# Shaping a nanobody against a ClpX-type ZB domain

A tryptophan ends the target chain, offering a broad aromatic ring at one side of a site built from strands, loops and a short stretch of helix. The target is a ClpX-type ZB domain-containing protein from Bacillaceae, and the binder is a 113-residue nanobody. Nothing here is measured: every structure and every effect on binding is predicted.

Target sequence: MSNISNKYPSEKSKIEKVKRFFMDFKTFSKGRKDITNCELCNREFQENDQTNLAFVKEDSNKLICEECAARVISEGVAETNW

Starting nanobody: DVQLVESGGGLVQPGGSLRLSCAASESISDVFFMAWYRQGPGEQRELVAVIISDGVADYADSVKGRFTISRDNAKNMVYLLMSNLRPEDTAVYYCNRDGEDPWGQGTQVTVSS

A model of the two together, with the target as the first chain:
């Protein structure tokens, strides 16, 4: 059974960089109603959560939670200030 | 690839105002975000303002309350209204789509007495 622990291996190979501290979820959700969960681990965002961006090769940017941002950076993905 | 052309920069006194414009060569209505960045002398490029929809924006702490980002999807334009300008706002300002290549030439803003 590999599917649960598999949630991050493909992100490391596809994620080129991460921007931490994009905006809080309350602010983000005023503009976008279609993204309510972290797009890596599927954890539901809460109003005061900080959101982060993962820049994904050949795909759209992903909105990710603080835990996922910290993890992928610790695994070697570059952090960007833009 | 989209082309981005910034304009509206110039020399202004402290306390003054400027409105920057960004013309995009392709539709911006489906992008994740549009943003303004700036790069001061000897510094790294930094995010100044971001907009993900017509009324949903966020700002760097250093410019909150003074700068306003807006967009006009029909004209493929993004704007940055800068007011109460300070010398530390001196930089080349770039607009950008999604934080990705390509980048435009930028527009110089100089705040000097």
């Amino acid at each position: 059974m590999s599917n649960i622990s598999n949630k991050y291996p493909s992100e490391k190979s596809k994620i080129e960089k991460v921007k931490r501290f994009f905006m809080d979820f309350k602010t983000f959700s005023k503009g976008r109603k279609d993204i309510t969960n972290c797009e890596l681990c599927n954890r539901e965002f809460q109003e005061n959560d900080q959101t982060n961006l993962a820049f994904v090769k050949e795909d759209s940017n992903k909105l990710i939670c603080e835990e996922c941002a910290a993890r992928v950076i610790s695994e070697g993905v570059a952090e960007t200030n833009w | 690839d989209v082309q981005l052309v910034e304009s509206g920069g110039g020399l202004v006194q402290p306390g003054g105002s400027l409105r920057l414009s960004c013309a995009a060569s392709e539709s911006i209505s489906d992008v994740f975000f549009m943003a303004w960045y700036r790069q001061g002398p000897g510094e790294q490029r930094e995010l100044v303002a971001v907009i993900i929809s017509d009324g949903v924006a966020d700002y760097a702490d250093s410019v909150k309350g003074r700068f306003t980002i807006s967009r006009d999807n029909a004209k493929n334009m993004v704007y940055l209204l800068m007011s109460n300008l300070r010398p530390e706002d001196t930089a080349v300002y770039y607009c950008n789509r999604d934080g990705e290549d390509p980048w435009g030439q930028g527009t110089q803003v100089t705040v000097s007495s």

Numbering runs sequentially along each chain and follows no antibody scheme. Mutations are always in the binder, and each variant is compared with the baseline, the best design up to that point.

## 1. F33L

Binder F33, in CDR1, rests against the target's F22, L53, F55 and W82. In this binder, F33L is predicted to reduce binding. The variant has no reliable docked position, so its contacts cannot be read. Leucine keeps the hydrophobic character but may lack the flat surface needed among these aromatic neighbours.

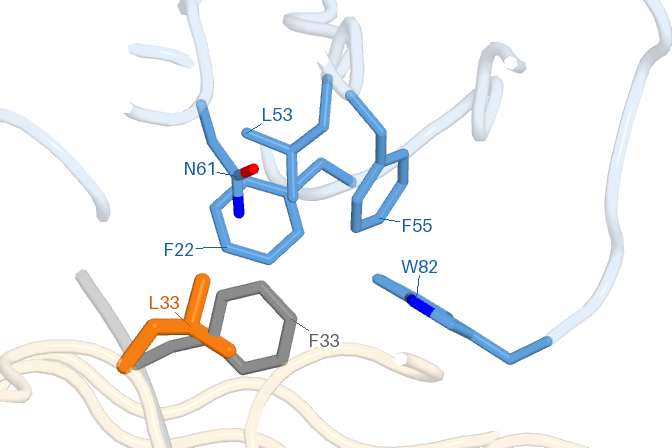
F33L laid onto the earlier design's pose near target F22, L53, F55 and W82, with the old side chain gray, the new one orange and target residues blue. Dashes in these pictures mark polar contacts in a single prediction; the discussion ignores those that don't recur across predictions.

## 2. F32L/F33I

Here F32L/F33I is examined, replacing adjacent CDR1 rings. F32 touches target F22, F28, L53 and N61, while F33 also reaches target F55 and W82. Predicted binding is diminished, and the model of the complex becomes uncertain. Smaller side chains probably underfill the site, though the two effects cannot be separated.

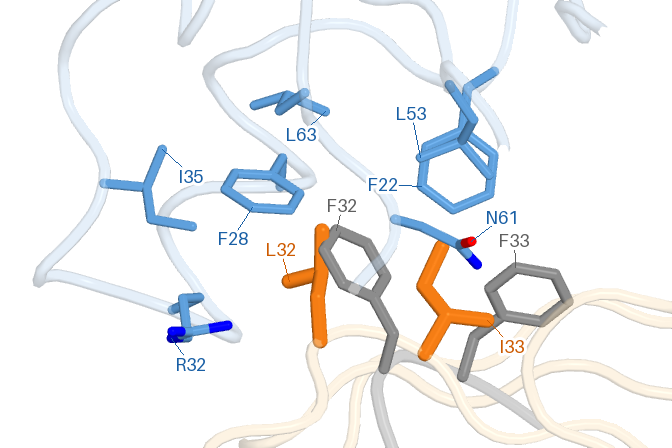
F32L/F33I with target F22, F28, I35, L53, N61 and L63.

## 3. F33Y

F33Y adds a hydroxyl to the ring lying against target F22, L53, F55 and W82. Against the baseline, it is predicted to leave the nanobody a poorer binder. No trustworthy pose emerges. Aromaticity alone seems insufficient, perhaps because the hydroxyl needs room and a polar partner.

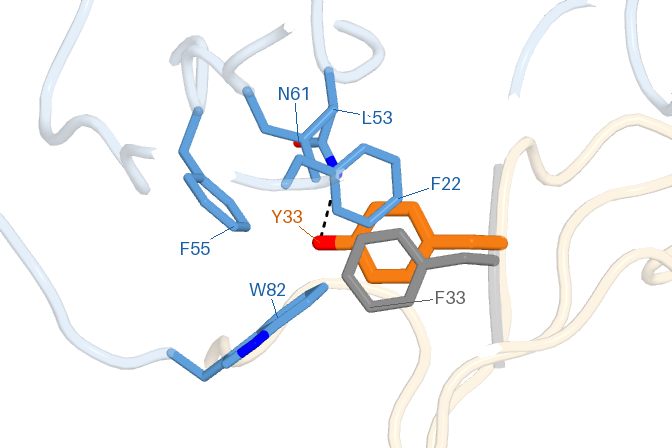
F33Y among target F22, L53, F55, N61 and W82.

## 4. D58N

Binder D58, in CDR2, only grazes target M23. Removing its charge with D58N does not appreciably alter predicted binding. N58 hydrogen-bonds to the backbone of target F22, and binder F32 gains target I35, but binder F33 loses target F22. The gains and loss may offset each other, and the baseline keeps D58.

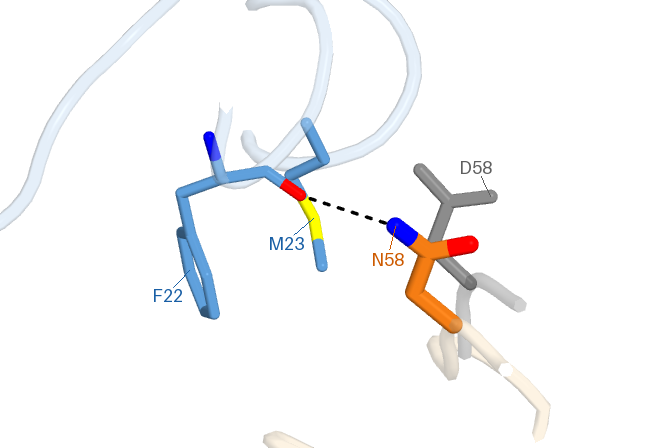
D58N beside target F22 and M23.

## 5. D98L/E100H

Here D98L/E100H is examined in CDR3, where D98 makes a backbone hydrogen bond to target N61 and E100 brushes target F55 and N61. Modelled binding is weakened, with no dependable placement of the nanobody. Leucine may suit this polar edge badly, but histidine could equally be responsible.

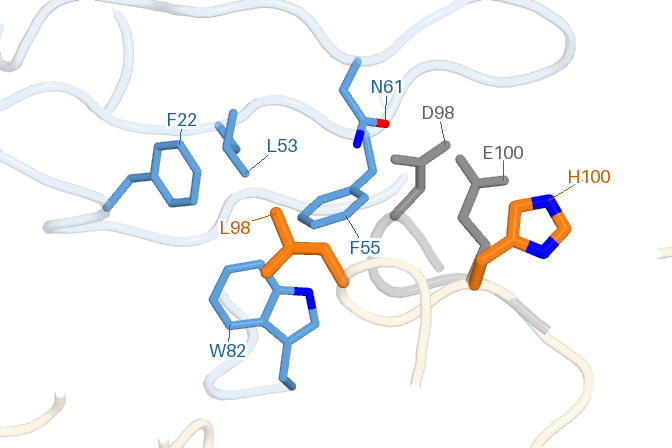
D98L/E100H laid onto the earlier design's pose, with target L53, F55, N61 and W82.

## 6. F33M

F33M puts a flexible chain in place of the ring that meets target F22, L53, F55 and W82. The prediction is a poorer binder than the baseline, with an unresolved pose. Methionine can adapt to many hydrophobic pockets, but apparently cannot stand in for a rigid ring here.

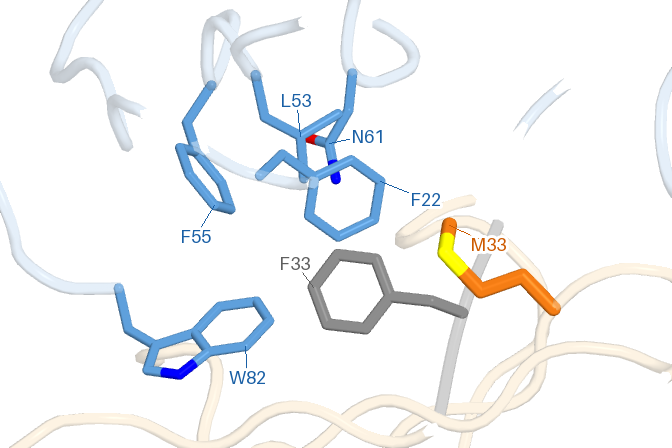
F33M with target F22, L53, F55 and W82.

## 7. F33I/D98L

This pair changes both F33, on the target's aromatic patch, and D98, whose backbone bonds to target N61. In this binder, F33I/D98L lowers computed binding. The complex is too uncertain to interpret. Losing the ring could be enough, so the variant says little about leucine at 98.

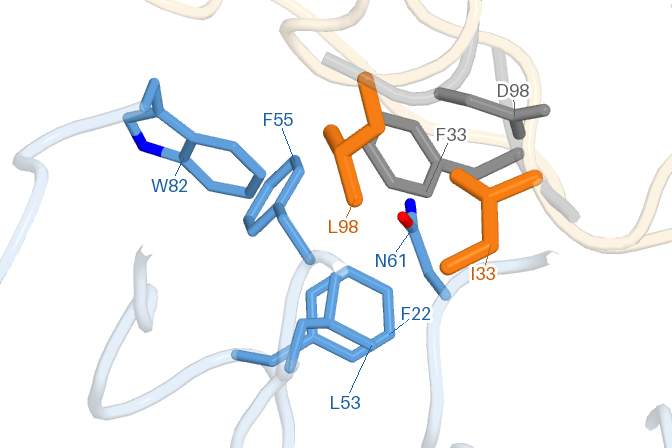
F33I/D98L with target F22, L53, F55, N61 and W82.

## 8. F33I/V50I

Here F33I/V50I is examined. Binder F33 and CDR2 residue V50 both touch target F22, and the pair shrinks one while enlarging the other. Predicted binding falls, and no convincing pose is found. Extra bulk at 50 apparently does not make up for the missing ring. The starting design remains the baseline.

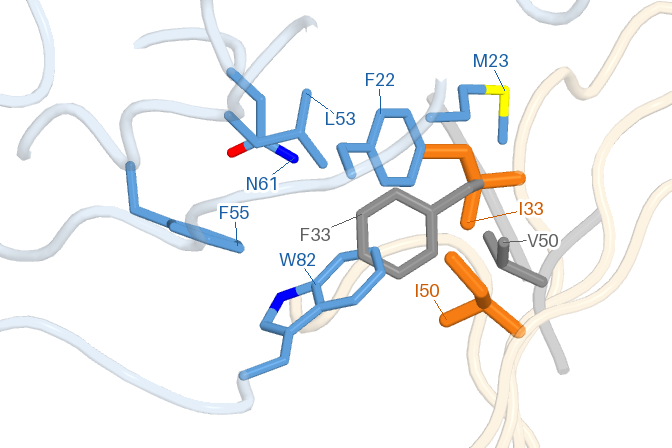
F33I/V50I near target F22, M23, L53, F55 and W82.

## 9. S53M/E100K

Binder S53, in CDR2, scarcely reaches target G31, and E100 only skims target F55 and N61. Against the baseline, S53M/E100K is predicted to make a far better binder, and it becomes the new baseline.

The pose shifts. M53 lies against target G31, where the lack of a side chain leaves the helix surface accessible. K100 hydrogen-bonds to the backbone of target V56 and D59, rests on S60 and bonds to N61. Binder F32 gains target I35, V50 moves from target F22 to W82, F33 loses target F22, and I52 loses target F28.

Lysine can donate hydrogen bonds to backbone carbonyls, which a charged glutamate cannot, and methionine adds hydrophobic reach. Both plausibly help, but their shares are unknown.

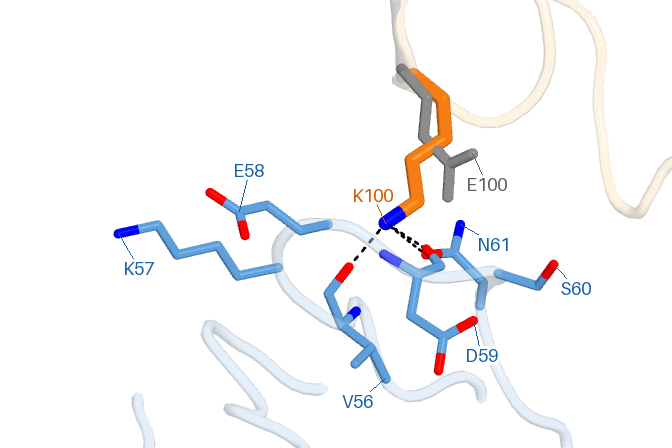
E100K beside target V56, D59, S60 and N61, with the old binder laid onto the new pose.

## 10. F32L/M53Y

Binder F32 now contacts target F22, F28, I35, L53, N61 and L63, while M53 covers target G31. In this binder, F32L/M53Y reduces predicted binding.

L32 keeps target F28, L53 and N61 and adds K62, but gives up F22, I35 and L63. Y53 touches target G31 and R32. Binder V31 gains a backbone bond to target R32, and binder I52 and V56 reach target F28 and M23, respectively. These additions may not repay the lost packing at 32, although neither mutation is isolated.

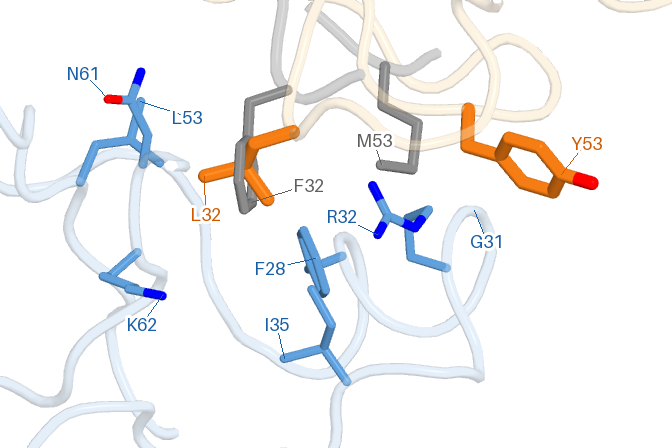
F32L/M53Y with target F28, G31, R32, I35, L53 and N61.

## 11. F33Y

Here F33Y is examined in the shifted pose, where F33 touches target L53, F55 and W82. Predicted binding is greatly diminished. Y33 keeps target L53 and picks up F22, but loses F55 and W82. Binder F32 also loses target I35, and K100 its bond to target N61. The hydroxyl seems to displace the ring and disturb the neighbouring loops.

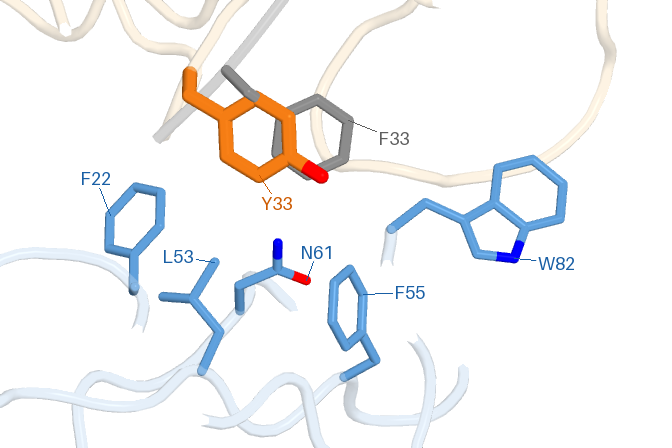
F33Y against target F22, L53, F55 and W82.

## 12. I52Y/M53W

In CDR2, I52 sits against target F22, M23 and W82, and M53 against target G31. Relative to the baseline, I52Y/M53W is expected to be a far poorer binder. The nanobody cannot be placed with confidence. Adjacent large rings may crowd the interface, though either might do so alone.

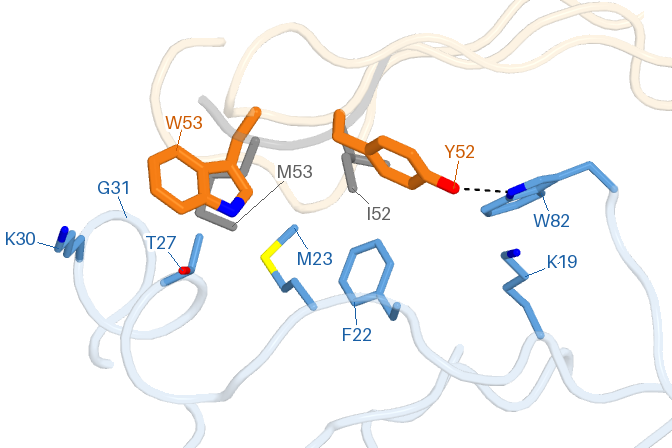
I52Y/M53W near target F22, M23, T27, G31 and W82.

## 13. F32V/I52W

F32V shrinks the residue spanning target F22, F28, I35, L53, N61 and L63, while I52W enlarges the one beside target F22, M23 and W82. Together they sharply reduce predicted binding and leave no credible pose. A cavity at 32, a clash at 52, or both could account for this.

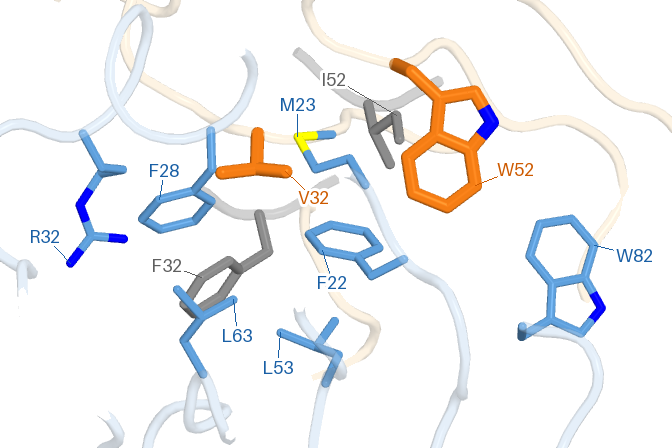
F32V/I52W with target F22, M23, F28, L53, L63 and W82.

## 14. D54N

Here D54N is examined at a CDR2 position with no consistent target contact. Modelled binding is enhanced, and the mutation joins the baseline. N54 settles against target M23 and T27. A neutral amide is less costly to shield from water than a carboxylate, which may allow this closer approach.

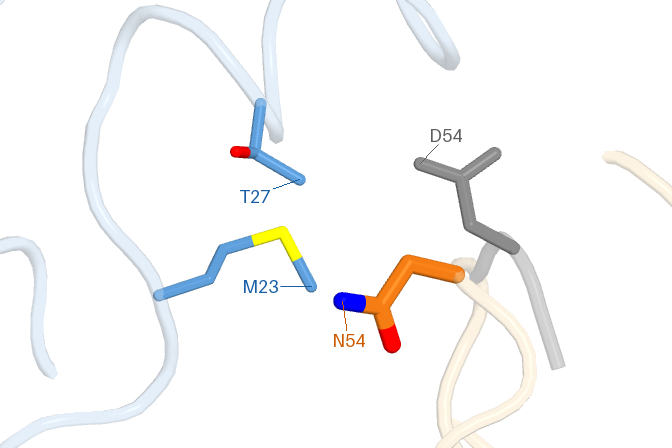
D54N beside target M23 and T27.

## 15. I52T/D98E

Binder I52 touches target F22, M23 and W82, and D98 bonds through its backbone to target N61. Against the baseline, I52T/D98E is predicted to yield a better binder, and both mutations are carried forward.

T52 keeps target F22 and W82 but releases M23. E98 retains the backbone bond and adds hydrogen bonding to target N61, while binder D58 now bonds to target W82. Glutamate's longer reach and threonine's smaller bulk may each contribute, but neither is tested alone.

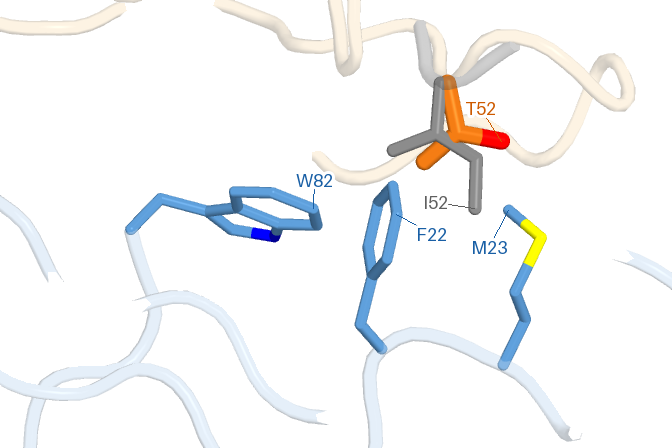
I52T with target F22, M23 and W82.

## 16. K100Q

Binder K100 bonds to target N61 and the backbone of V56 and D59, and rests on S60. In this binder, K100Q leaves predicted binding about the same. Q100 keeps the bonds to target D59 and N61 and packs against N61, while losing V56 and S60. A long hydrogen-bond donor thus seems sufficient, even without a positive charge. The baseline retains K100.

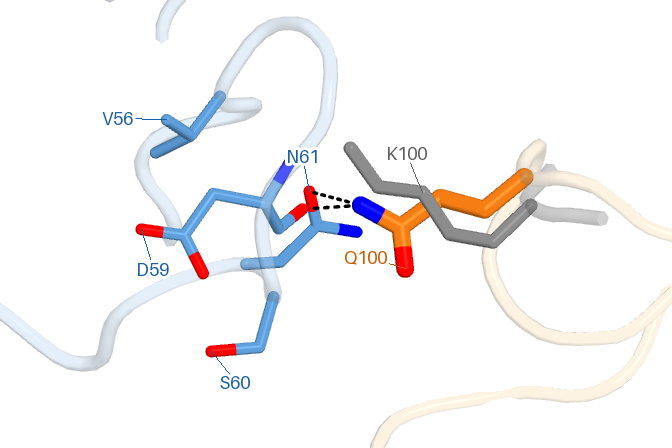
K100Q with target V56, D59, S60 and N61.

## 17. M53D

Here M53D is examined, with M53 now lying across target F28, G31 and R32. Computed binding drops steeply. D53 makes only glancing contact with target M23, G31 and R32. Binder N54 gains bonds to the backbone of target T27 and G31, and T52 reaches target M23, but K100 loses target S60.

The new bonds apparently cannot replace methionine's packing or offset a charge placed on this surface. This single mutation suggests that M53 matters in its own right.

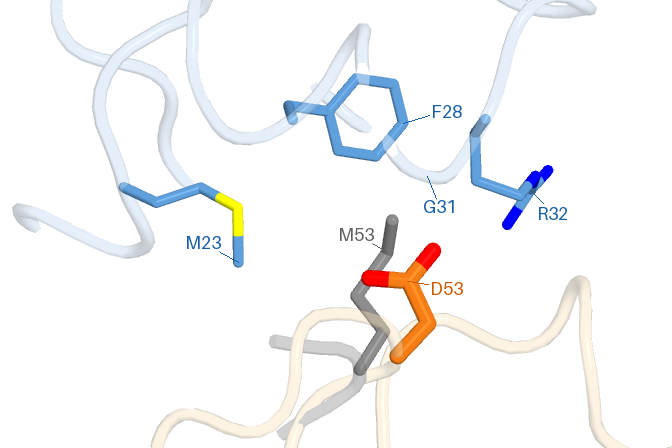
M53D near target M23, F28, G31 and R32.

## 18. D30I

Binder D30, in CDR1, leans on target R32 and makes a backbone hydrogen bond to it. Against the baseline, D30I is predicted to leave a far poorer binder, with no well-defined pose. Isoleucine could in principle keep a backbone bond, so the contacts do not fully explain this. Aspartate may complement the arginine's charge or support the loop's shape.

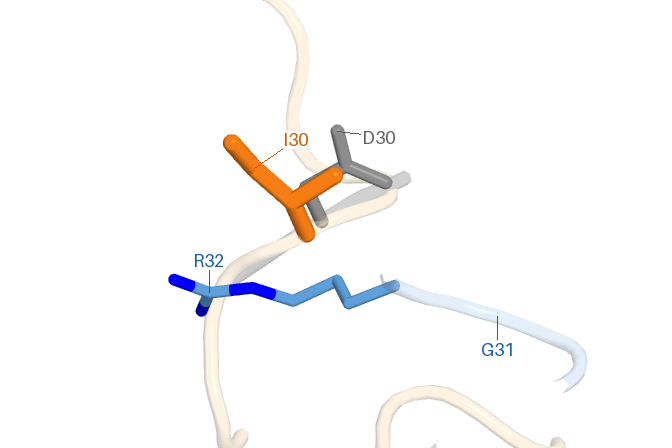
D30I laid onto the earlier design's pose, beside target G31 and R32.

## What this target wants from a binder

The best design is variant 15, carrying I52T/S53M/D54N/D98E/E100K. It has a confidently modelled interface and is predicted to bind far better than the starting nanobody.

Final nanobody: DVQLVESGGGLVQPGGSLRLSCAASESISDVFFMAWYRQGPGEQRELVAVITMNGVADYADSVKGRFTISRDNAKNMVYLLMSNLRPEDTAVYYCNREGKDPWGQGTQVTVSS

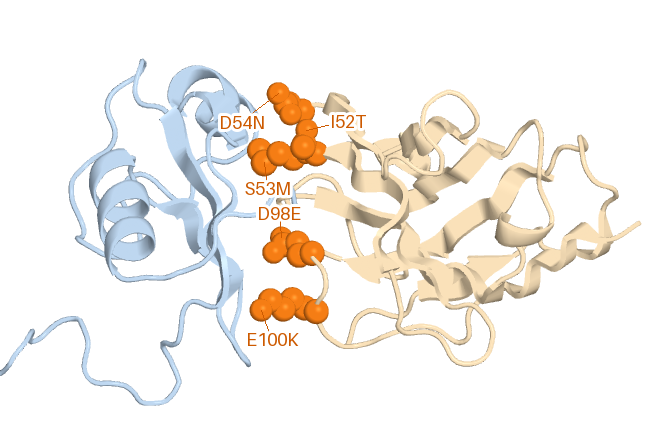
The whole final complex, with the target pale blue, the binder pale orange and side chains that differ from the start as orange spheres.

The predictions favor a core of paired CDR1 phenylalanines. Binder F32 spans the patch around target F22, F28, I35, L53 and L63, and binder F33 meets target L53, F55 and W82. Leucine, methionine and tyrosine each fare worse at 33, while the evidence at 32 comes only from paired mutations.

Around target W82, the favored design places binder L47, V50 and a compact T52, with D58 hydrogen-bonding to target N81 and W82. Along the target's helix and its flanks, the predictions prefer methionine at binder 53, over target F28, G31 and R32, and neutral asparagine at 54, beside target M23 and T27.

At the polar edges, they favor keeping binder D30 next to target R32 and using long CDR3 side chains: glutamate at 98 for target N61, and lysine or glutamine at 100 for the loop from target D59 to N61.

They argue against replacing either phenylalanine, putting aspartate at 53 or 54, or putting isoleucine at 30. Large aromatics at 52 or 53 and leucine at 98 also look unfavorable, though each appears only alongside another mutation.